# Nanobody variants against a bacterial exosortase

The target is a bacterial protein annotated as an exosortase, possibly a single domain of it. The binding site is mostly helical, with contributions from loops and a strand, and mixes hydrophobic and polar residues.

Target sequence: MSPERPVQQHDLSEFSTFFKASQAICHQEKHKVFQLRHKVYCEELRFEPCQPSGLEQDAFDTRALHCSLAEAHSGEIAGTVRLIHCEQEQEPAPLPIEQYFAGRFTAPHLMPQCFPRQHVCEISRLAVAAKFRRRLKDATAKDLPALNSISQPFNRFIAIGLYLMATALCLEKGYYHGFVSIEPSLARILQRIGINFTLIGEIIEFNGKRAPYYLDGRQVIANLQPEYRQLMQTLSLQLLTVPEQAIITKQLNDDADVQWASA

Starting nanobody (VHH): QVQLVESGGGVVQPGRSLRLSCAASGFDIELYRMGWYRQAPGKQRELVASILGLLGAINYADSVKGRFTISRDNSKNTMYLQMNSLKPEDTAVYYCAKGERIEPRTWEFYWGQGTQVTVSS

The two are predicted to dock like this:
Amino acid sequence: MSPERPVQQHDLSEFSTFFKASQAICHQEKHKVFQLRHKVYCEELRFEPCQPSGLEQDAFDTRALHCSLAEAHSGEIAGTVRLIHCEQEQEPAPLPIEQYFAGRFTAPHLMPQCFPRQHVCEISRLAVAAKFRRRLKDATAKDLPALNSISQPFNRFIAIGLYLMATALCLEKGYYHGFVSIEPSLARILQRIGINFTLIGEIIEFNGKRAPYYLDGRQVIANLQPEYRQLMQTLSLQLLTVPEQAIITKQLNDDADVQWASA
Amino acid sequence: QVQLVESGGGVVQPGRSLRLSCAASGFDIELYRMGWYRQAPGKQRELVASILGLLGAINYADSVKGRFTISRDNSKNTMYLQMNSLKPEDTAVYYCAKGERIEPRTWEFYWGQGTQVTVSS
């Protein structure tokens, strides 16, 4: 009897050993994000025009936060996702979902316009690098060495991890009301693990089937299956690291300077 | 108005235990990053343990992993630090802190007055 290990034999807690979560903040980090988006959205999917720069960007990136997962051993970007926010915009700055689904919302109490703009975000531009999406049955000979790596059994969780990271960052920033425009099949996959999207409008044909969904980020922790809740918490610690020591030291020094100046 | 009141500090022998409490008022601790920090004489204030608001994720400094346990009771708006197997190097003033995101800044910390923990034979 030949033992093939079931895909579910690996402990999901091991995912964070092989993939590291971070926010892409500096120019170099964002450049890798925009390169990956170009490979996926422009070159593979043909959803966006190819650019001579090899970078896929749009106007929404000026008010966006970027999450990424990197393979721990190589540092290679495995996937990315974008959060578009509305906080402190001078004029109403619409989200993409408000433009694409104008007149097509069916849940008027859950539209983005129903919430304070500082508490709203849209999650978009999920991209997973091709080498981390291929399965052995789909591989060519030149793909096989990467697909036989010790991290390969966890590749299927990269997209889930990215959505969990995006939700965690939304909660940290106070963006409790999340919106996505995704294929209904992806929404069903995420719902099975406890990310309970609410359909809020009609399905449209725009770069494949797209449906608008609402998510209350505050409910996600309670609704996730236990192993995915633990994954979200682990990724959150990686993602939300700040230079606490520098902040604390500066704050305490500033307080001392005020006392000295007052004396 | 934000207030944080620490209690439970004291003088103990090595190997013993203490339990610190931080009573918070003026905000809901469940919504914010809460933490225990400590400062020994002549050293910088350093993280001991933290809980990330609604996410509930817990982080420990390496020096206390397996010995200290952070917890909270949201109904009492109180955070705790169970300190077991205390060592002389754990001697410090322990502070409760609220971390708050402030525009345009990432974080501002609000501190309690501190409680002294002394571990000596």

Residues are numbered sequentially along each chain, without an antibody scheme. All structures and binding outcomes here are computed predictions, not measurements. Each trial modifies the working design, the best-ranked sequence up to that point.

## Trial 1: R33S+L52K+L55F

Binder Arg33 in CDR1 forms a salt bridge with target Glu244. In CDR2, Leu52 rests against target Leu240, while Leu55 contacts target Ala168 and Ile221 and makes a backbone hydrogen bond to Gln233. Due to R33S+L52K+L55F, the predicted interaction is severely undermined, and the starting design is retained.

No reliable pose emerges. Loss of the salt bridge, a charge beside a hydrophobic residue and crowding by the ring are all plausible causes.

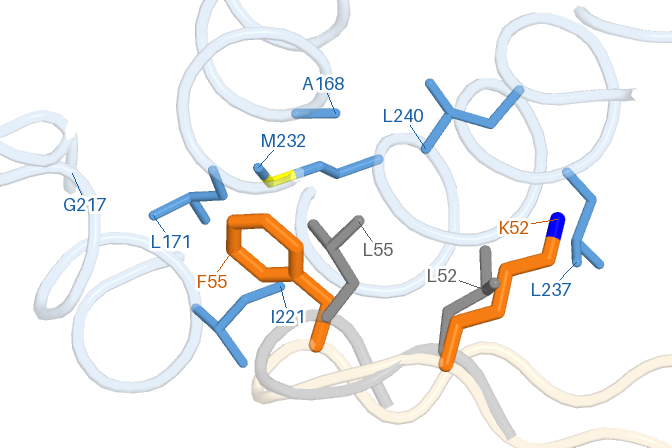
L55F and L52K overlaid on the earlier pose near target Ala168, Ile221 and Leu240, with old side chains gray, new ones orange and target residues blue. In every panel, a dashed line is a polar contact in that particular model; some don't hold up in repeat predictions, and the text doesn't count them.

## Trial 2: L55W+N59H+E108L

Binder Leu55 lies against target Ala168 and Ile221, whereas Asn59 (CDR2) and Glu108 (CDR3) only graze target Leu237 and Gln251, respectively. With L55W+N59H+E108L, the modelled association deteriorates sharply, and the mutations are dropped.

The binder cannot be placed with confidence. Tryptophan, like phenylalanine, may be too bulky at position 55, although neither is tested alone.

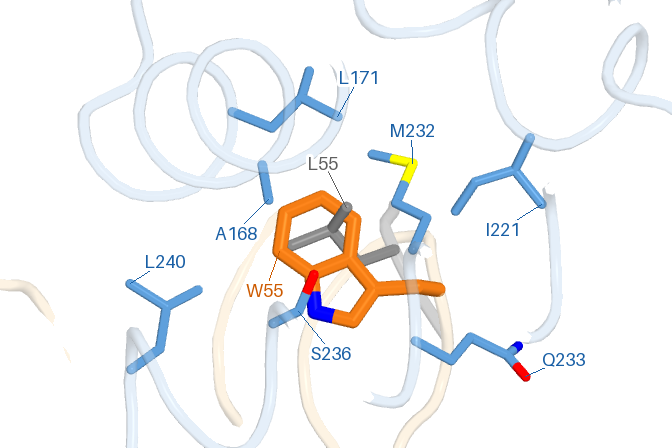
L55W among target Ala168, Leu171, Ile221 and Met232.

## Trial 3: G56K+P104G+T106D

Binder Gly56 in CDR2 brushes target Gln233. In CDR3, Pro104 has no persistent contact and Thr106 just reaches target Val242. The G56K+P104G+T106D variant is predicted to be better able to bind, and becomes the working design.

Lys56 lightly touches target Ile221 and Gln233, Gly104 grazes target Ile25, and Asp106 has no stable partner. These marginal contacts do not explain the gain.

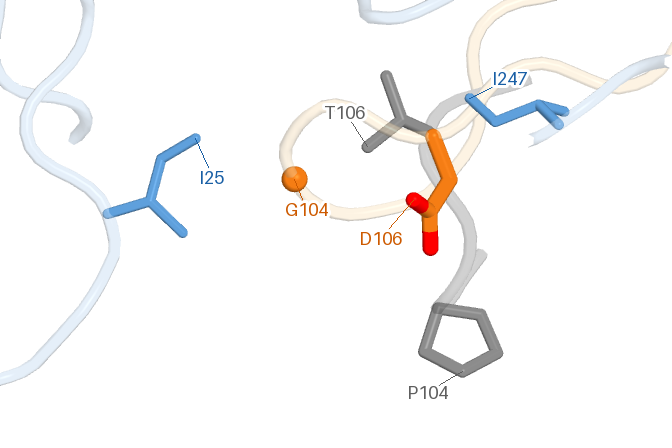
P104G and T106D near target Ile25 and Ile247, with the earlier binder overlaid on the new pose.

## Trial 4: L55P

Binder Leu55 contacts target Ala168 and retains its backbone hydrogen bond to Gln233. The computed annotation for L55P is strongly affinity-reducing, so leucine stays.

No dependable complex is obtained. Proline lacks an amide hydrogen, restricts the backbone and has less reach than leucine, so it may both distort CDR2 and leave hydrophobic surface uncovered.

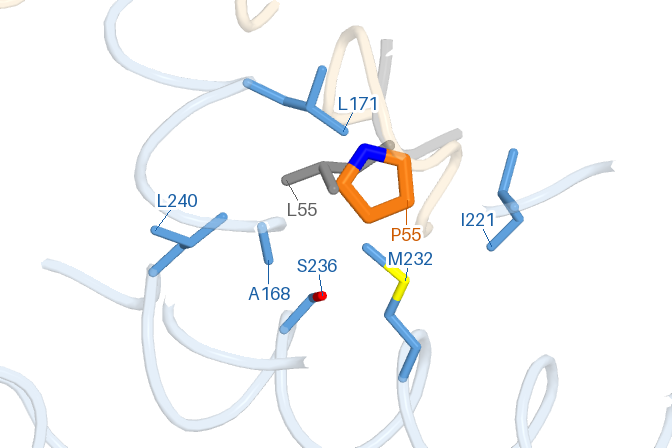
L55P beside target Ala168, Leu171 and Ile221.

## Trial 5: A57L+R105V+W107L

Binder Ala57 in CDR2 meets target Gln233 and Leu237. In CDR3, Arg105 hydrogen-bonds to the backbone of target Gln23, lies along Ile25 and pairs with Glu29, while binder Trp107 covers target Val242. Due to A57L+R105V+W107L, the modelled interaction is greatly weakened, and the working design is unchanged.

Leu57 keeps the same partners, and Leu107 touches target Val242 and Ile247. Val105 retains only target Ile25. Loss of the arginine's polar bonds is a likely cost, but contacts also shift elsewhere in the CDRs and no mutation is isolated.

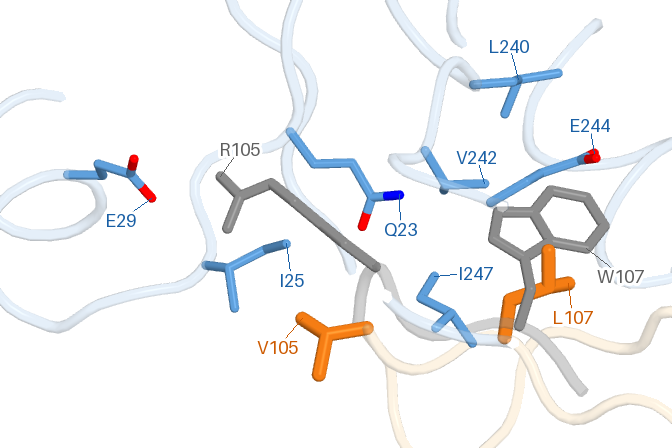
W107L and R105V with target Gln23, Ile25, Glu29, Val242 and Ile247.

## Trial 6: A57Y+E108R

Binder Ala57 sits against target Gln233 and Leu237, and binder Glu108 skims target Gln251. With A57Y+E108R, the predicted association improves, and both mutations are carried forward.

Tyr57 spans target Ile221, Gln233 and Ser236 and hydrogen-bonds to the Gln233 backbone. Arg108 contacts target Gln251 and forms a salt bridge with Asp255. Elsewhere, binder Leu54 gains target Arg218 and binder Arg101 pairs with target Glu172, while binder Leu52 loses packing and Leu55 its hydrogen bond. Broader coverage of the helix, the charge reversal near an aspartate, or both may account for the gain.

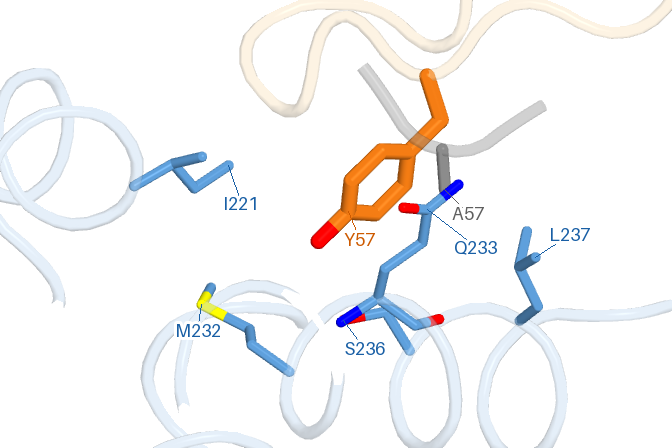
A57Y near target Ile221, Gln233, Ser236 and Leu237.

## Trial 7: L54I

Binder Leu54 in CDR2 nestles among target Leu171, Tyr176 and Arg218. The L54I variant is expected to be far less able to bind, and is set aside.

Its placement on the target is uncertain. Isoleucine matches leucine in size but branches next to the backbone, which suggests that this position depends on shape as well as hydrophobicity.

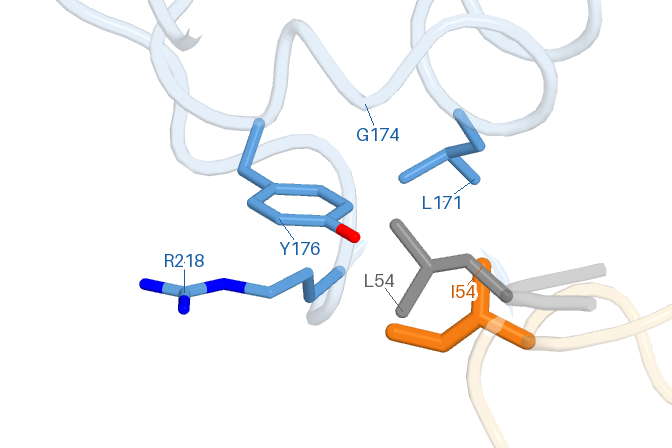
L54I among target Leu171, Gly174, Tyr176 and Arg218.

## Trial 8: L54F

Phenylalanine replaces the same binder leucine, which contacts target Leu171, Tyr176 and Arg218. The predicted annotation for L54F is strongly affinity-reducing, and Leu54 is kept.

Phe54 reaches target Leu171 and Arg218 but not Tyr176, and binder Tyr57 exchanges target Ile221 for Leu237. The larger, flat ring probably cannot settle where leucine does.

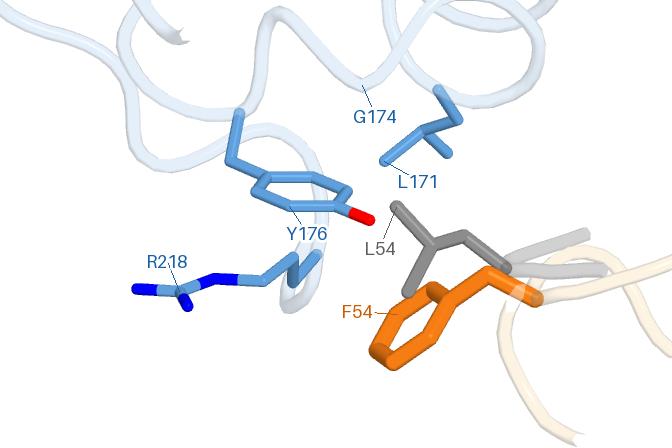
L54F among target Leu171, Gly174, Tyr176 and Arg218.

## Trial 9: L31E+W107Y

Binder Leu31 in CDR1 leans on target Tyr176, and binder Trp107 extends over target Glu172, Val242 and Ile247. Due to L31E+W107Y, the computed interaction is undermined, and neither mutation is kept.

Glu31 makes no lasting contact, Tyr107 holds only target Val242, and binder Leu54 loses target Arg218. Both the carboxylate and the smaller ring may reduce nonpolar burial.

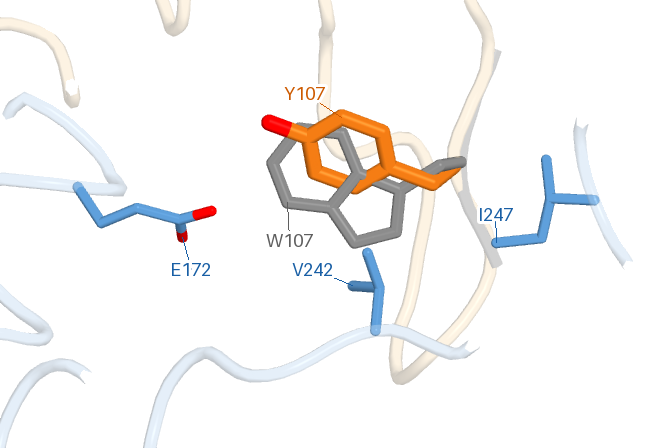
W107Y beside target Glu172, Val242 and Ile247.

## Trial 10: Y57Q+F109Y

Binder Tyr57 covers target Ile221, Gln233 and Ser236. Phe109 in CDR3 lies against target Glu244, Ile247 and Ile248, with a backbone hydrogen bond to Gln251. With Y57Q+F109Y, the predicted association deteriorates greatly, and the working design stands.

Gln57 keeps the bond to the backbone of target Gln233 and adds one to Ser236, but loses Ile221. Tyr109 preserves the earlier contacts and adds a hydrogen bond to target Glu244. Loss of the ring at position 57 is the likelier cause, with the extra bonds apparently unable to compensate.

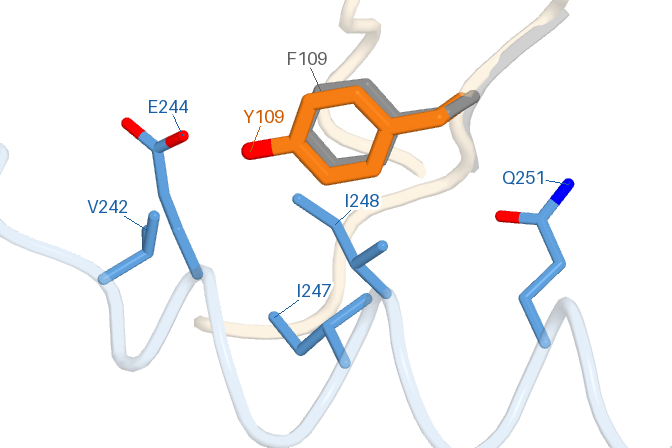
F109Y near target Glu244, Ile247, Ile248 and Gln251.

## Trial 11: L31I

Binder Leu31 contacts the ring of target Tyr176. The L31I variant is predicted to be better able to bind, and becomes the working design.

Ile31 keeps the same partner. Binder Arg101 gains a hydrogen bond to the backbone of target Leu240, while binder Arg108 loses target Gln251 and Asp255. Branching nearer the backbone may seat CDR1 more favorably, but the contacts give no clear explanation.

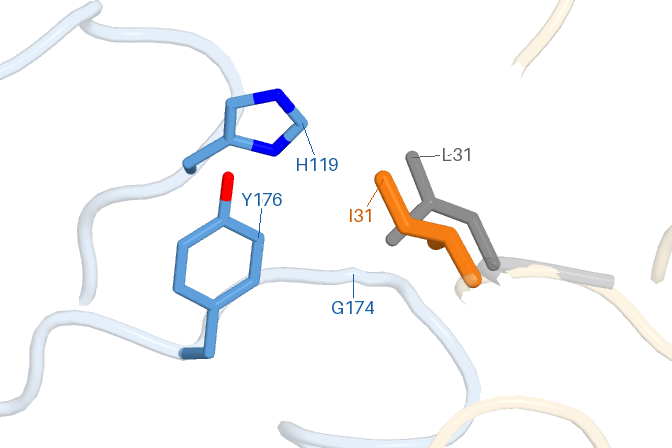
L31I near target His119, Gly174 and Tyr176.

## Trial 12: I31M+R105H

Binder Ile31 touches target Tyr176, and binder Arg105 engages target Gln23, Ile25 and Glu29. Due to I31M+R105H, the modelled interaction is severely undermined, and both mutations are discarded.

Met31 still meets target Tyr176, but His105 keeps only target Ile25. Binder Arg101 also loses its hydrogen bonds to target Lys173 and Leu240. Histidine is shorter than arginine and mostly neutral, so lost polar bonds may again be responsible, though methionine could contribute.

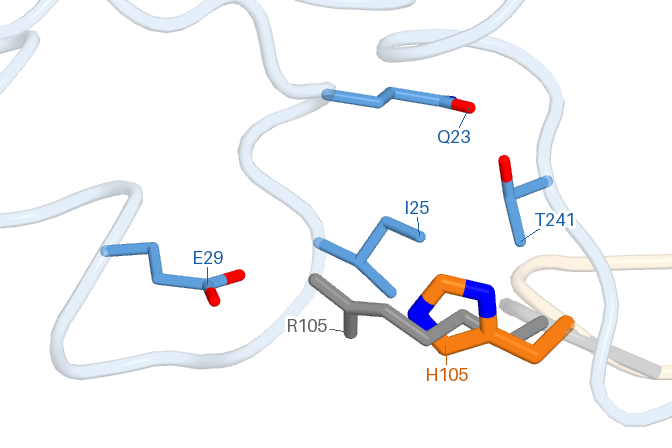
R105H beside target Gln23, Ile25 and Glu29.

## Trial 13: R101Y+G104E+F109Y

In CDR3, Arg101 forms a salt bridge with target Glu172 and hydrogen bonds with Lys173 and Leu240. Binder Gly104 grazes target Ile25, and binder Phe109 rests on target Glu244, Ile247 and Ile248. With R101Y+G104E+F109Y, the predicted association roughly holds, and the working design is not replaced.

Tyr101 hydrogen-bonds to target Gln23 and contacts Lys173, Glu104 remains peripheral, and Tyr109 again bonds to target Glu244. Binder Arg108 regains its salt bridge to target Asp255 as binder Arg105 loses its own to target Glu29. Gains and losses may cancel.

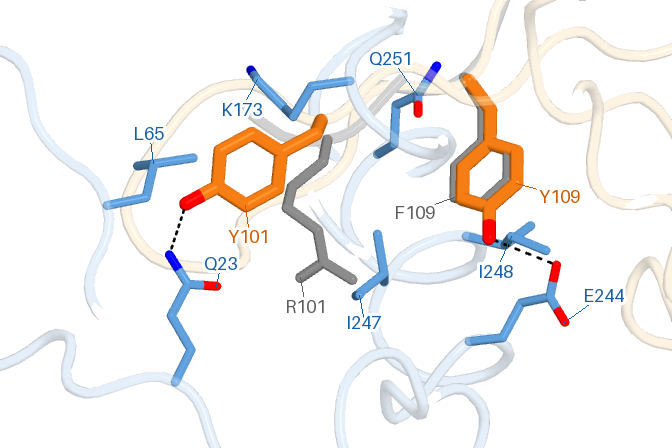
R101Y and F109Y with target Gln23, Lys173, Glu244 and Ile248.

## Trial 14: L54D+Y57F+R105Y

Binder Leu54 contacts target Leu171, Tyr176 and Arg218; binder Tyr57 meets target Gln233 and Ser236; and binder Arg105 engages target Gln23, Ile25 and Glu29. The L54D+Y57F+R105Y variant is expected to be far less able to bind, and is not adopted.

No trustworthy pose results. Burying aspartate in place of leucine is probably costly, and the other mutations may remove polar bonds.

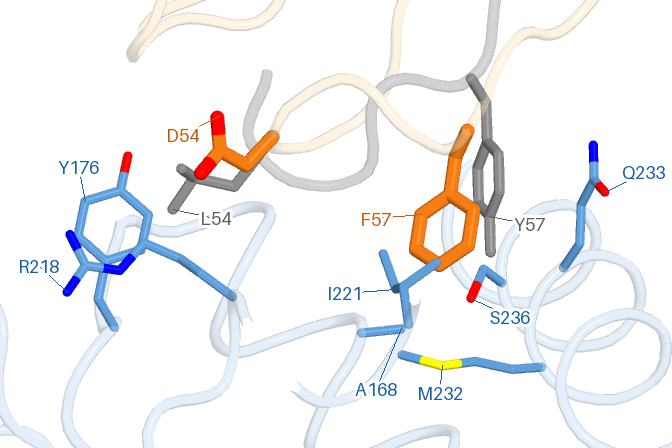
Y57F and L54D near target Tyr176, Arg218, Gln233 and Ser236.

## Final design

The best design, from trial 11, carries L31I+G56K+A57Y+P104G+T106D+E108R. Its predicted binding is far better than that of the start, and its interface is modelled with confidence.

Final sequence: QVQLVESGGGVVQPGRSLRLSCAASGFDIEIYRMGWYRQAPGKQRELVASILGLLKYINYADSVKGRFTISRDNSKNTMYLQMNSLKPEDTAVYYCAKGERIEGRDWRFYWGQGTQVTVSS

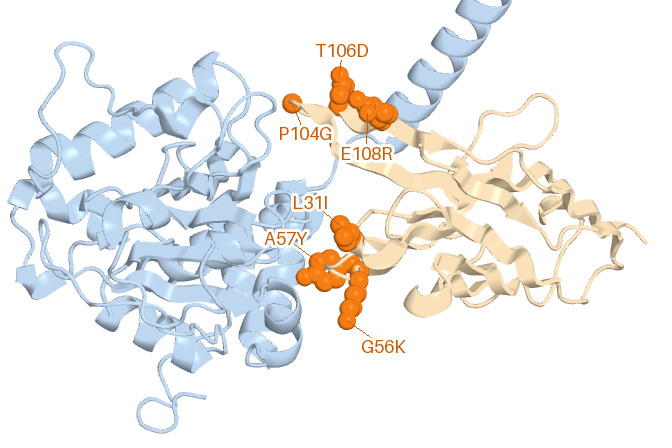
The final complex, with the target pale blue, the binder pale orange and side chains that differ from the start as orange spheres.

## What the predictions favor

The predictions favor closely fitted hydrophobic residues around target Ala168, Leu171 and Tyr176: leucine at binder positions 54 and 55, and isoleucine at 31. Single mutations support these choices. Combined mutations also point to tyrosine at 57 against target Gln233 and Ser236, arginine at 105 toward target Gln23 and Glu29, and tryptophan at 107 over target Val242. Position 109 appears to accept phenylalanine or tyrosine, and the salt bridges from binder positions 101 and 108 seem dispensable.

Binder Arg33 and the unvaried framework residues Tyr37, Gln44, Arg45 and Trp111 complete the modelled interface along the target helix from Glu244 to Leu252.

The predictions disfavor reshaping Leu54, even to isoleucine, and proline at 55. Less directly, they argue against bulky rings at 55, acidic residues at 31 or 54, shorter uncharged residues at 105, and trading the ring at 57 for extra hydrogen bonding.